# Reviewing a minibinder against a tetratricopeptide repeat protein

An aspartate on one of the target's helices stands out in this site, lying where a patch of aromatic and aliphatic side chains meets a cluster of other acids. The target is a tetratricopeptide repeat protein from Gammaproteobacteria, and the design is an 87-residue minibinder. Structures and outcomes alike are computed predictions, untested by experiment.

Target sequence: MKIKPDDCEALTYKADAVLEINEPQWAANLCQQALELDPDNGHAFYQLACAYTALQQYEEALSYLSNAIAKSDSYRDEATKDDALKALRTHPSFEEMIKNTLEDL

Starting binder: SLRERYLKEFKKLYELAIKYAKEAKEKGLSVEEVAFAQAYAVYFGFKYDIDPDDVEEFLERIAEVNPDMKRFSERMRRRLYILREER

Folding the sequences together gives this model.
Amino acid sequence: MKIKPDDCEALTYKADAVLEINEPQWAANLCQQALELDPDNGHAFYQLACAYTALQQYEEALSYLSNAIAKSDSYRDEATKDDALKALRTHPSFEEMIKNTLEDL
Amino acid sequence: SLRERYLKEFKKLYELAIKYAKEAKEKGLSVEEVAFAQAYAVYFGFKYDIDPDDVEEFLERIAEVNPDMKRFSERMRRRLYILREER
Repeated sequence: MKIKPDDCEALTYKADAVLEINEPQWAANLCQQALELDPDNGHAFYQLACAYTALQQYEEALSYLSNAIAKSDSYRDEATKDDALKALRTHPSFEEMIKNTLEDL
Repeated sequence: SLRERYLKEFKKLYELAIKYAKEAKEKGLSVEEVAFAQAYAVYFGFKYDIDPDDVEEFLERIAEVNPDMKRFSERMRRRLYILREER
């Protein structure tokens, strides 16, 4: 399988697999590269939220999740189901952030 | 065409990933290549208009062969639907 390193979307889907093998810093690096190519990439923001949750950096994870929902509202519902964000859902600010984030026009 | 090339690569990916998922379950090996194959199938299957039913079948087959991959297959299936909603 060949995934080009400068394909923004390929980088973000590689991060999905990298999170599954418990390499969250690698996943975060991939997603930061993706955001350099496309600063509005909702999937990259979502994967950063997952990566920072695994790194136990919950305030950063909440910020990235808010950005992901702003870019694509589909991530609002996904955040309530995704096991990658289980620890984040127990954070005191989670429910308010989910409720108050507005999708970009 | 890129679509025809991807269709050939998808068929090869399917066969290899099933084989690796079986070996990983039997031998306690890393599932890294299987996870990459699943993520690739979702993303490039969407990008190149592979029938989403074929992608879902691939994800389900991996979970059947190696149940340790079931949660990741379900997560990737949800990604497939999110991609479709964004288009």

That aspartate, target D16, initially forms salt bridges with R75 and R79 on binder helix 4, while binder helix 2 lies along the target's N-terminal region. Below, target residues are always labelled as such, and all others belong to the binder. Each variant is built from, and compared with, the best design so far.

## 1. R71H/F72L/R75H/R78Y

R71H/F72L/R75H/R78Y, all on helix 4, is predicted to impair binding greatly. Originally R71 pairs with target D83, R75 with target D16 and D82, and R78 with target E78, while F72 covers target D16, A17 and E20. The variant cannot be placed reliably. Histidine is mostly neutral and tyrosine uncharged, so lost charge pairing is a plausible cause, though F72L may contribute.

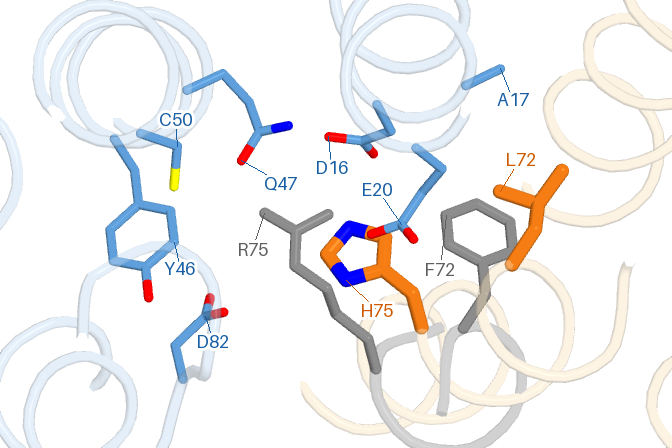
R75H and F72L near target D16, A17, E20 and D82, with old side chains gray, new ones orange and target residues blue. These views use one predicted model apiece and draw its polar contacts as dashes; the text counts only contacts that most of the models share.

## 2. E86Q

E86Q leaves predicted binding about the same. At the end of helix 4, glutamate rests against target S72; glutamine keeps that contact and adds a hydrogen bond. The extra bond brings no evident benefit, and the starting design is retained.

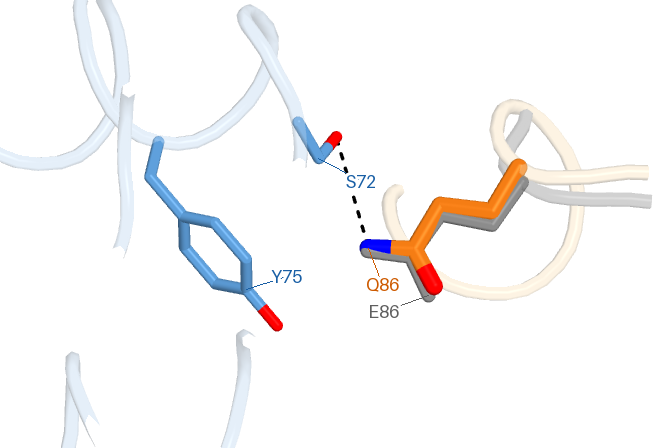
E86Q beside target S72 and Y75.

## 3. F36L/Y40A/R78Q/R79I

F36L/Y40A/R78Q/R79I comes out far behind in the prediction. In the starting design, helix 2 sets F36 against target K14, A17 and V18, and Y40 against target M1 and I3. On helix 4, both arginines pair with target E78, and R79 also with target D16 and D82. No dependable pose emerges, and the loss of aromatic surface cannot be separated from the loss of charge.

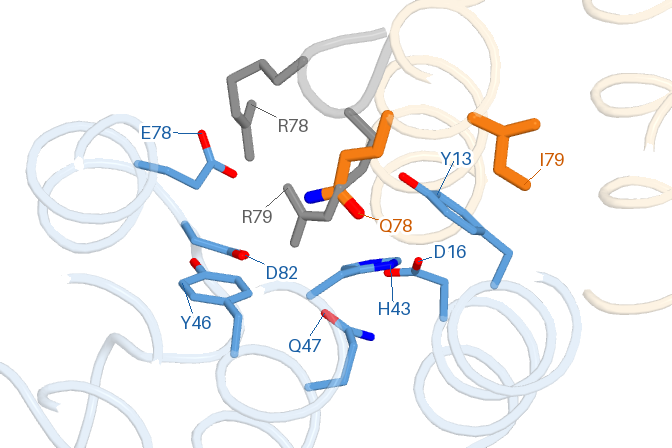
R79I and R78Q overlaid on the earlier pose, near target D16, Y46, E78 and D82.

## 4. A35V/F44H/I82A/E85Q

A large predicted loss follows A35V/F44H/I82A/E85Q. Beforehand, A35 sits against target A17, I82 nestles among target S74, Y75 and E78, and E85 hydrogen-bonds to target S74; F44 has no consistent partner. Valine might crowd helix 2 and alanine leave a gap under helix 4, but the variant's placement is too uncertain to tell.

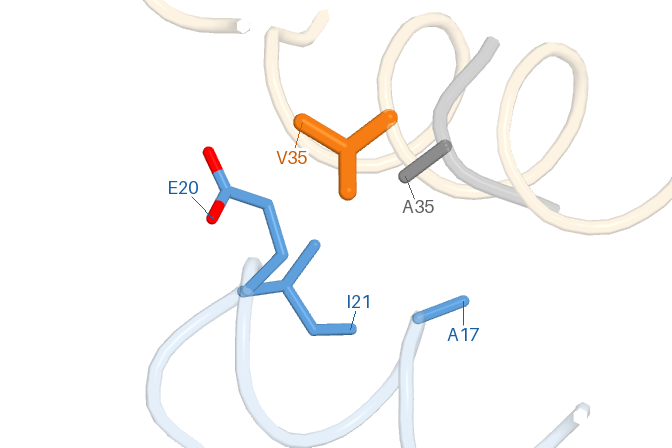
A35V overlaid on the earlier pose, near target A17, E20 and I21.

## 5. M76Q/I82V

M76Q/I82V underperforms badly in silico. On helix 4, M76 originally touches target D16, and I82 touches target S74, Y75 and E78. Glutamine is more polar than methionine and valine is shorter than isoleucine, so poorer packing is possible, although the new contacts are unresolved.

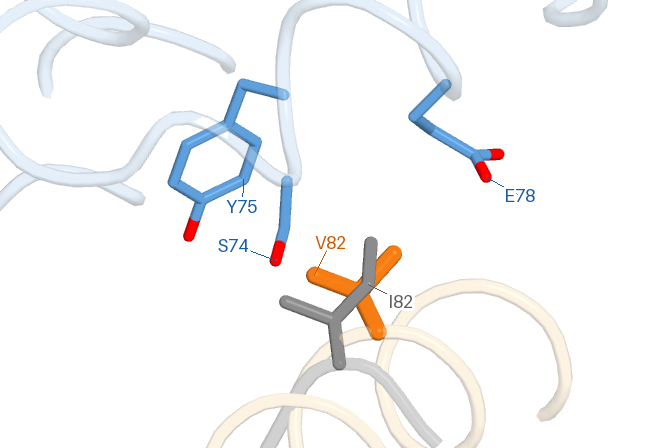
I82V beside target S74, Y75 and E78.

## 6. Y40D

Y40D is predicted to impair binding. The helix 2 tyrosine lies on target M1 and I3, whereas the aspartate variant has no trustworthy pose. A short, charged side chain probably suits these nonpolar neighbours poorly. The starting design remains the best so far.

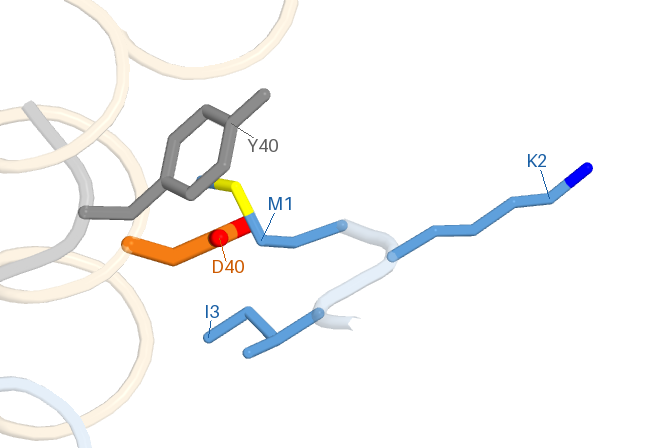
Y40D overlaid on the earlier pose, near target M1, K2 and I3.

## 7. E32K/L80F

E32K/L80F brings a large predicted gain and becomes the best design so far. On helix 2, K32 leans on target I21 just as glutamate does. On helix 4, F80 only grazes target Y13, where L80 has no regular contact, and E86 gains packing and a hydrogen bond with target Y75.

These modest changes do not fully explain the size of the gain. Reversing a negative charge near target E20 may relieve repulsion, but neither substitution is tested alone.

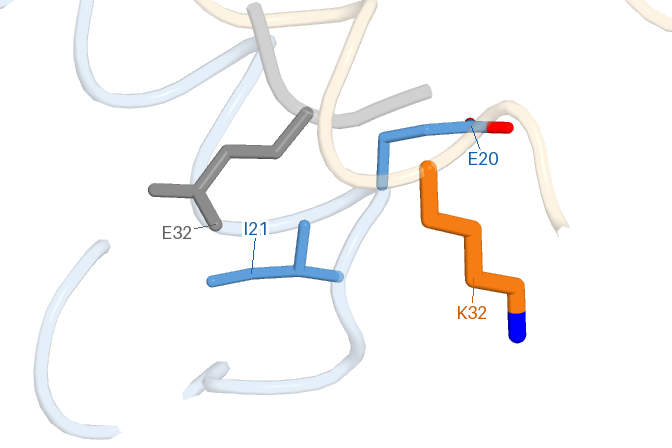
E32K near target E20 and I21, with the old binder overlaid on the new pose.

## 8. Y43R

With Y43R, the design falls far behind in the prediction. The helix 2 tyrosine spreads across target D7, E9, A10 and Y13 and hydrogen-bonds to target D7. Arginine might seem suited to those acids, yet it yields no reliable complex. The ring's shape and hydroxyl appear to matter more here than added positive charge.

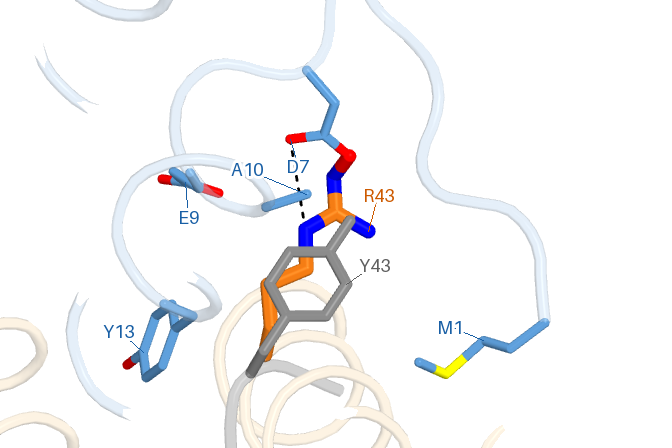
Y43R among target D7, E9, A10 and Y13.

## 9. M76F/L83E

M76F/L83E underperforms in silico. F76 preserves methionine's contacts with target Y13 and D16. Further along helix 4, L83 lies against target Y13 and H43, whereas E83 puts a negative charge near target E9. Repulsion is a reasonable suspect, but other contacts shift too: R71 gains a hydrogen bond to the backbone of target E20, while A35 leaves target A17 and F72 leaves target D16.

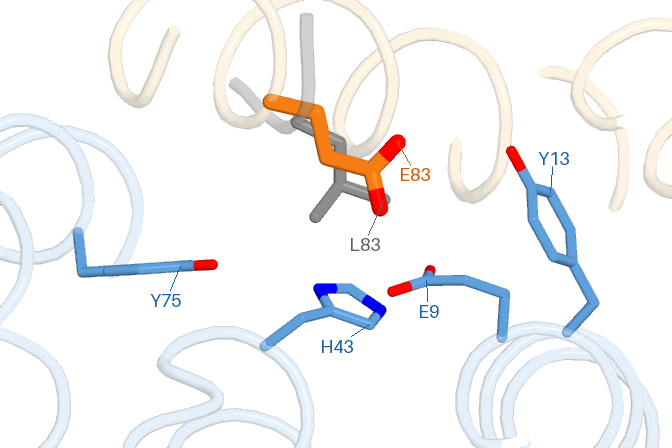
L83E near target E9, Y13, H43 and Y75.

## 10. F72L

F72L alone produces a large predicted loss. Phenylalanine reaches from helix 4 across target D16, A17 and E20, but leucine meets only target E20, and M76 also loses touch with target D16. The broad, flat ring probably seats this region in a way that a branched side chain cannot.

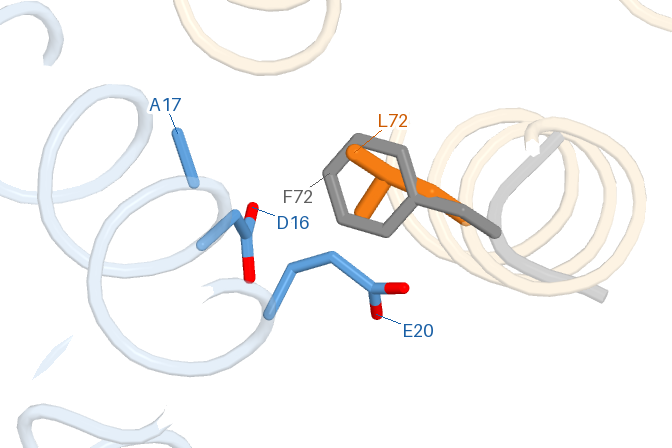
F72L against target D16, A17 and E20.

## 11. K47Q/R78K

K47Q/R78K is predicted to weaken binding sharply. K47 on helix 2 normally forms a salt bridge with target D7, and R78 on helix 4 both lies along and pairs with target E78. Glutamine removes a charge, while lysine keeps one but lacks arginine's flat hydrogen-bonding group. Either could matter, and there is no credible pose to distinguish them.

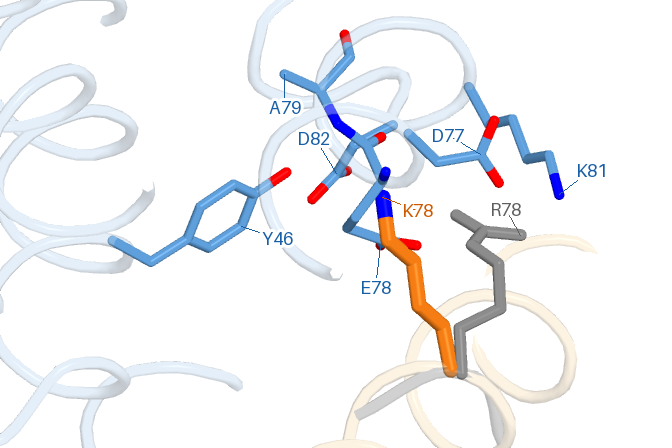
R78K overlaid on the earlier pose, near target E78, K81 and D82.

## 12. A35V/F72L/R78K/E86I

The prediction puts A35V/F72L/R78K/E86I far behind. In the best design so far, A35 and F72 share target A17 and E20, R78 pairs with target E78, and E86 hydrogen-bonds to target Y75, which an isoleucine side chain cannot do. The new arrangement is uncertain. F72L is costly enough alone that this variant says little about its companions.

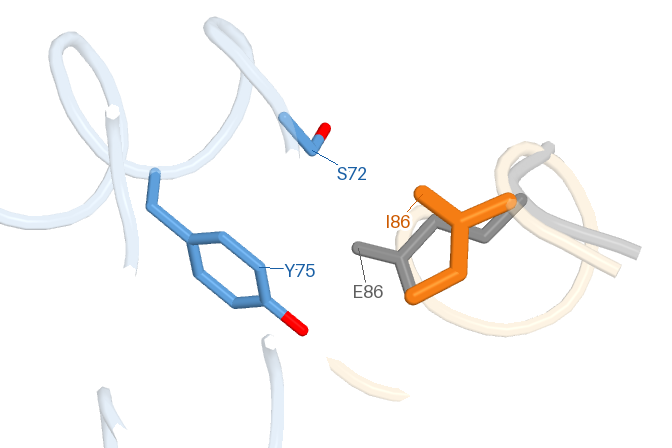
E86I overlaid on the earlier pose, near target S72 and Y75.

## 13. E33T/F72L/R78I/E85R

E33T/F72L/R78I/E85R underperforms by a wide margin in silico. Position 33 has no stable target contact before or after, and R85 keeps the hydrogen bond to target S74. I78 still touches target E78 but cannot pair with its charge. The salt bridges from R75 to target D16 and from R79 to target E78 also disappear, suggesting a weakened charge network.

Here L72 retains all of phenylalanine's partners, so any cost from leucine may lie in how well it fits against them.

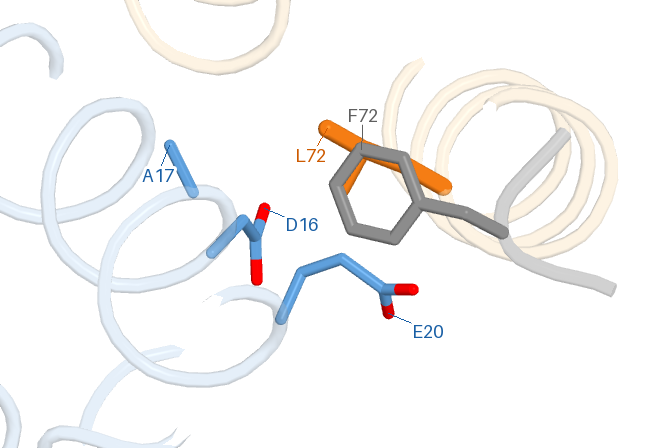
F72L beside target D16, A17 and E20.

## 14. L83N

L83N is predicted to improve binding, and it is carried forward with E32K/L80F. Leucine rests on target Y13 and H43; asparagine stays against target Y13 and hydrogen-bonds to it. R79 also gains contact with that tyrosine, while R75 loses its packing against target D82. A neutral amide seems to suit this partly polar spot, offering a hydrogen bond without the charge that glutamate brings near target E9.

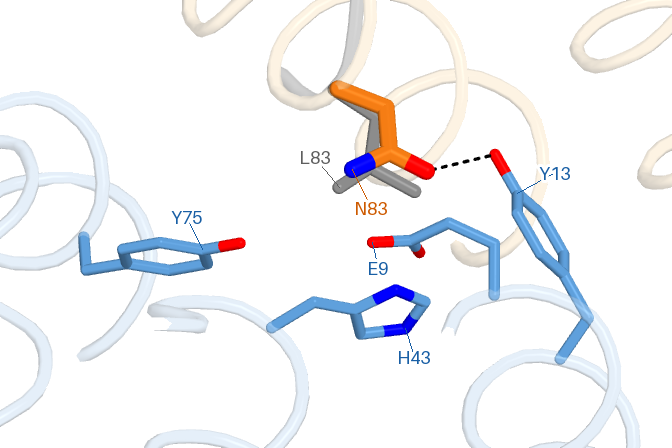
L83N near target E9, Y13, H43 and Y75.

## 15. A41V/M76L/N83P/E85K

The result of A41V/M76L/N83P/E85K is a large predicted loss. Before the change, A41 has no lasting target contact, M76 touches target Y13 and D16, and N83 and E85 hydrogen-bond to target Y13 and S74 respectively. Proline removes the side-chain amide and may distort helix 4. That makes it a likely culprit, but it is not isolated and the complex cannot be modelled with confidence.

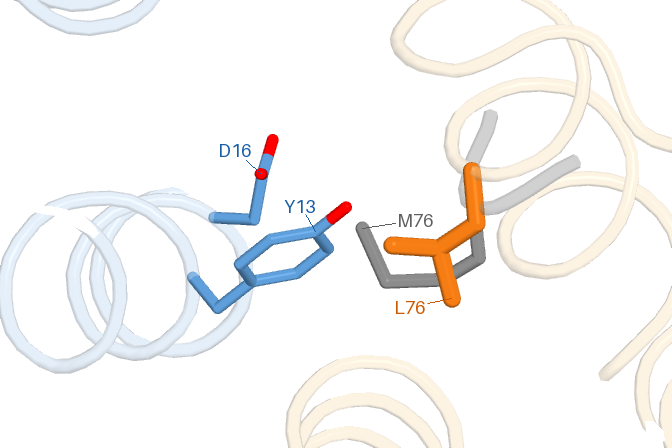
M76L overlaid on the earlier pose, near target Y13 and D16.

## 16. F46G/M76L/R79H/E86Q

F46G/M76L/R79H/E86Q comes out ahead in the prediction and is kept. On helix 2, G46 gives up phenylalanine's contact with target E9. On helix 4, L76 maintains the packing against target Y13 and D16, and Q86 hydrogen-bonds to target S72 in place of target Y75.

H79 exchanges arginine's salt bridges with target D16, E78 and D82 for hydrogen bonds to target D16 and E78, still lying against target Y46. N83 loses its packing on target Y13 but gains packing and a hydrogen bond with target H43. A compact polar network may thus replace the charged one, although the gain belongs to the substitutions as a group.

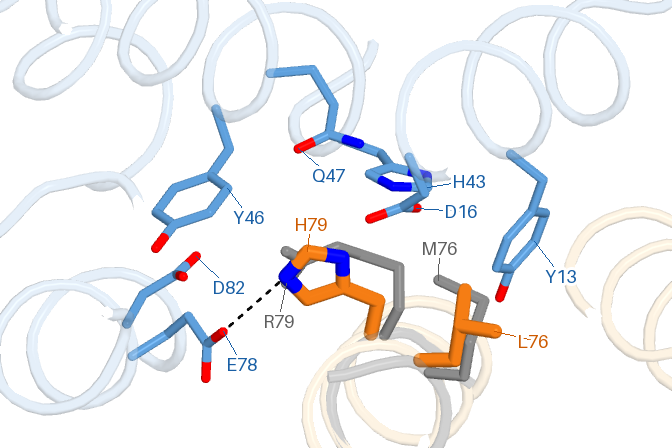
R79H and M76L among target Y13, D16, H43, Y46 and E78.

## The resulting design

Variant 16 is the best overall. It carries E32K/F46G/M76L/R79H/L80F/L83N/E86Q, far outperforms the starting design in silico, and has a confidently predicted interface.

Final binder: SLRERYLKEFKKLYELAIKYAKEAKEKGLSVKEVAFAQAYAVYFGGKYDIDPDDVEEFLERIAEVNPDMKRFSERLRRHFYINREQR

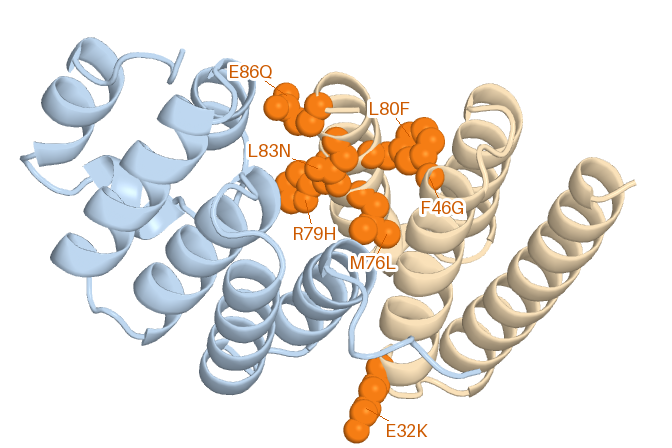
The final complex, with the target pale blue, the binder pale orange and side chains that differ from the start as orange spheres.

## What this target wants from a binder

The predictions favor aromatic packing bordered by positive charge. The clearest evidence is for F72 over target D16, A17 and E20, and Y43 across target D7 to Y13. Y40 is also preferred to aspartate. The best model retains salt bridges from K47, R71, R75 and R78 and nonpolar contacts from A35, F36 and I82, though these positions are only tested in combinations.

Near target Y13 and H43, the predictions favor a small, neutral hydrogen-bonding residue at position 83. K32 and F80 are favored as a pair, and leucine at 76 and histidine at 79 fit in the final combination. Position 86 accepts glutamate or glutamine.

They argue against acids at 40 and probably 83, leucine at 72, proline at 83, and stripping several arginines from helix 4 together. Acidic as this site is, Y43R suggests that extra positive charge is a poor trade for a well-seated ring.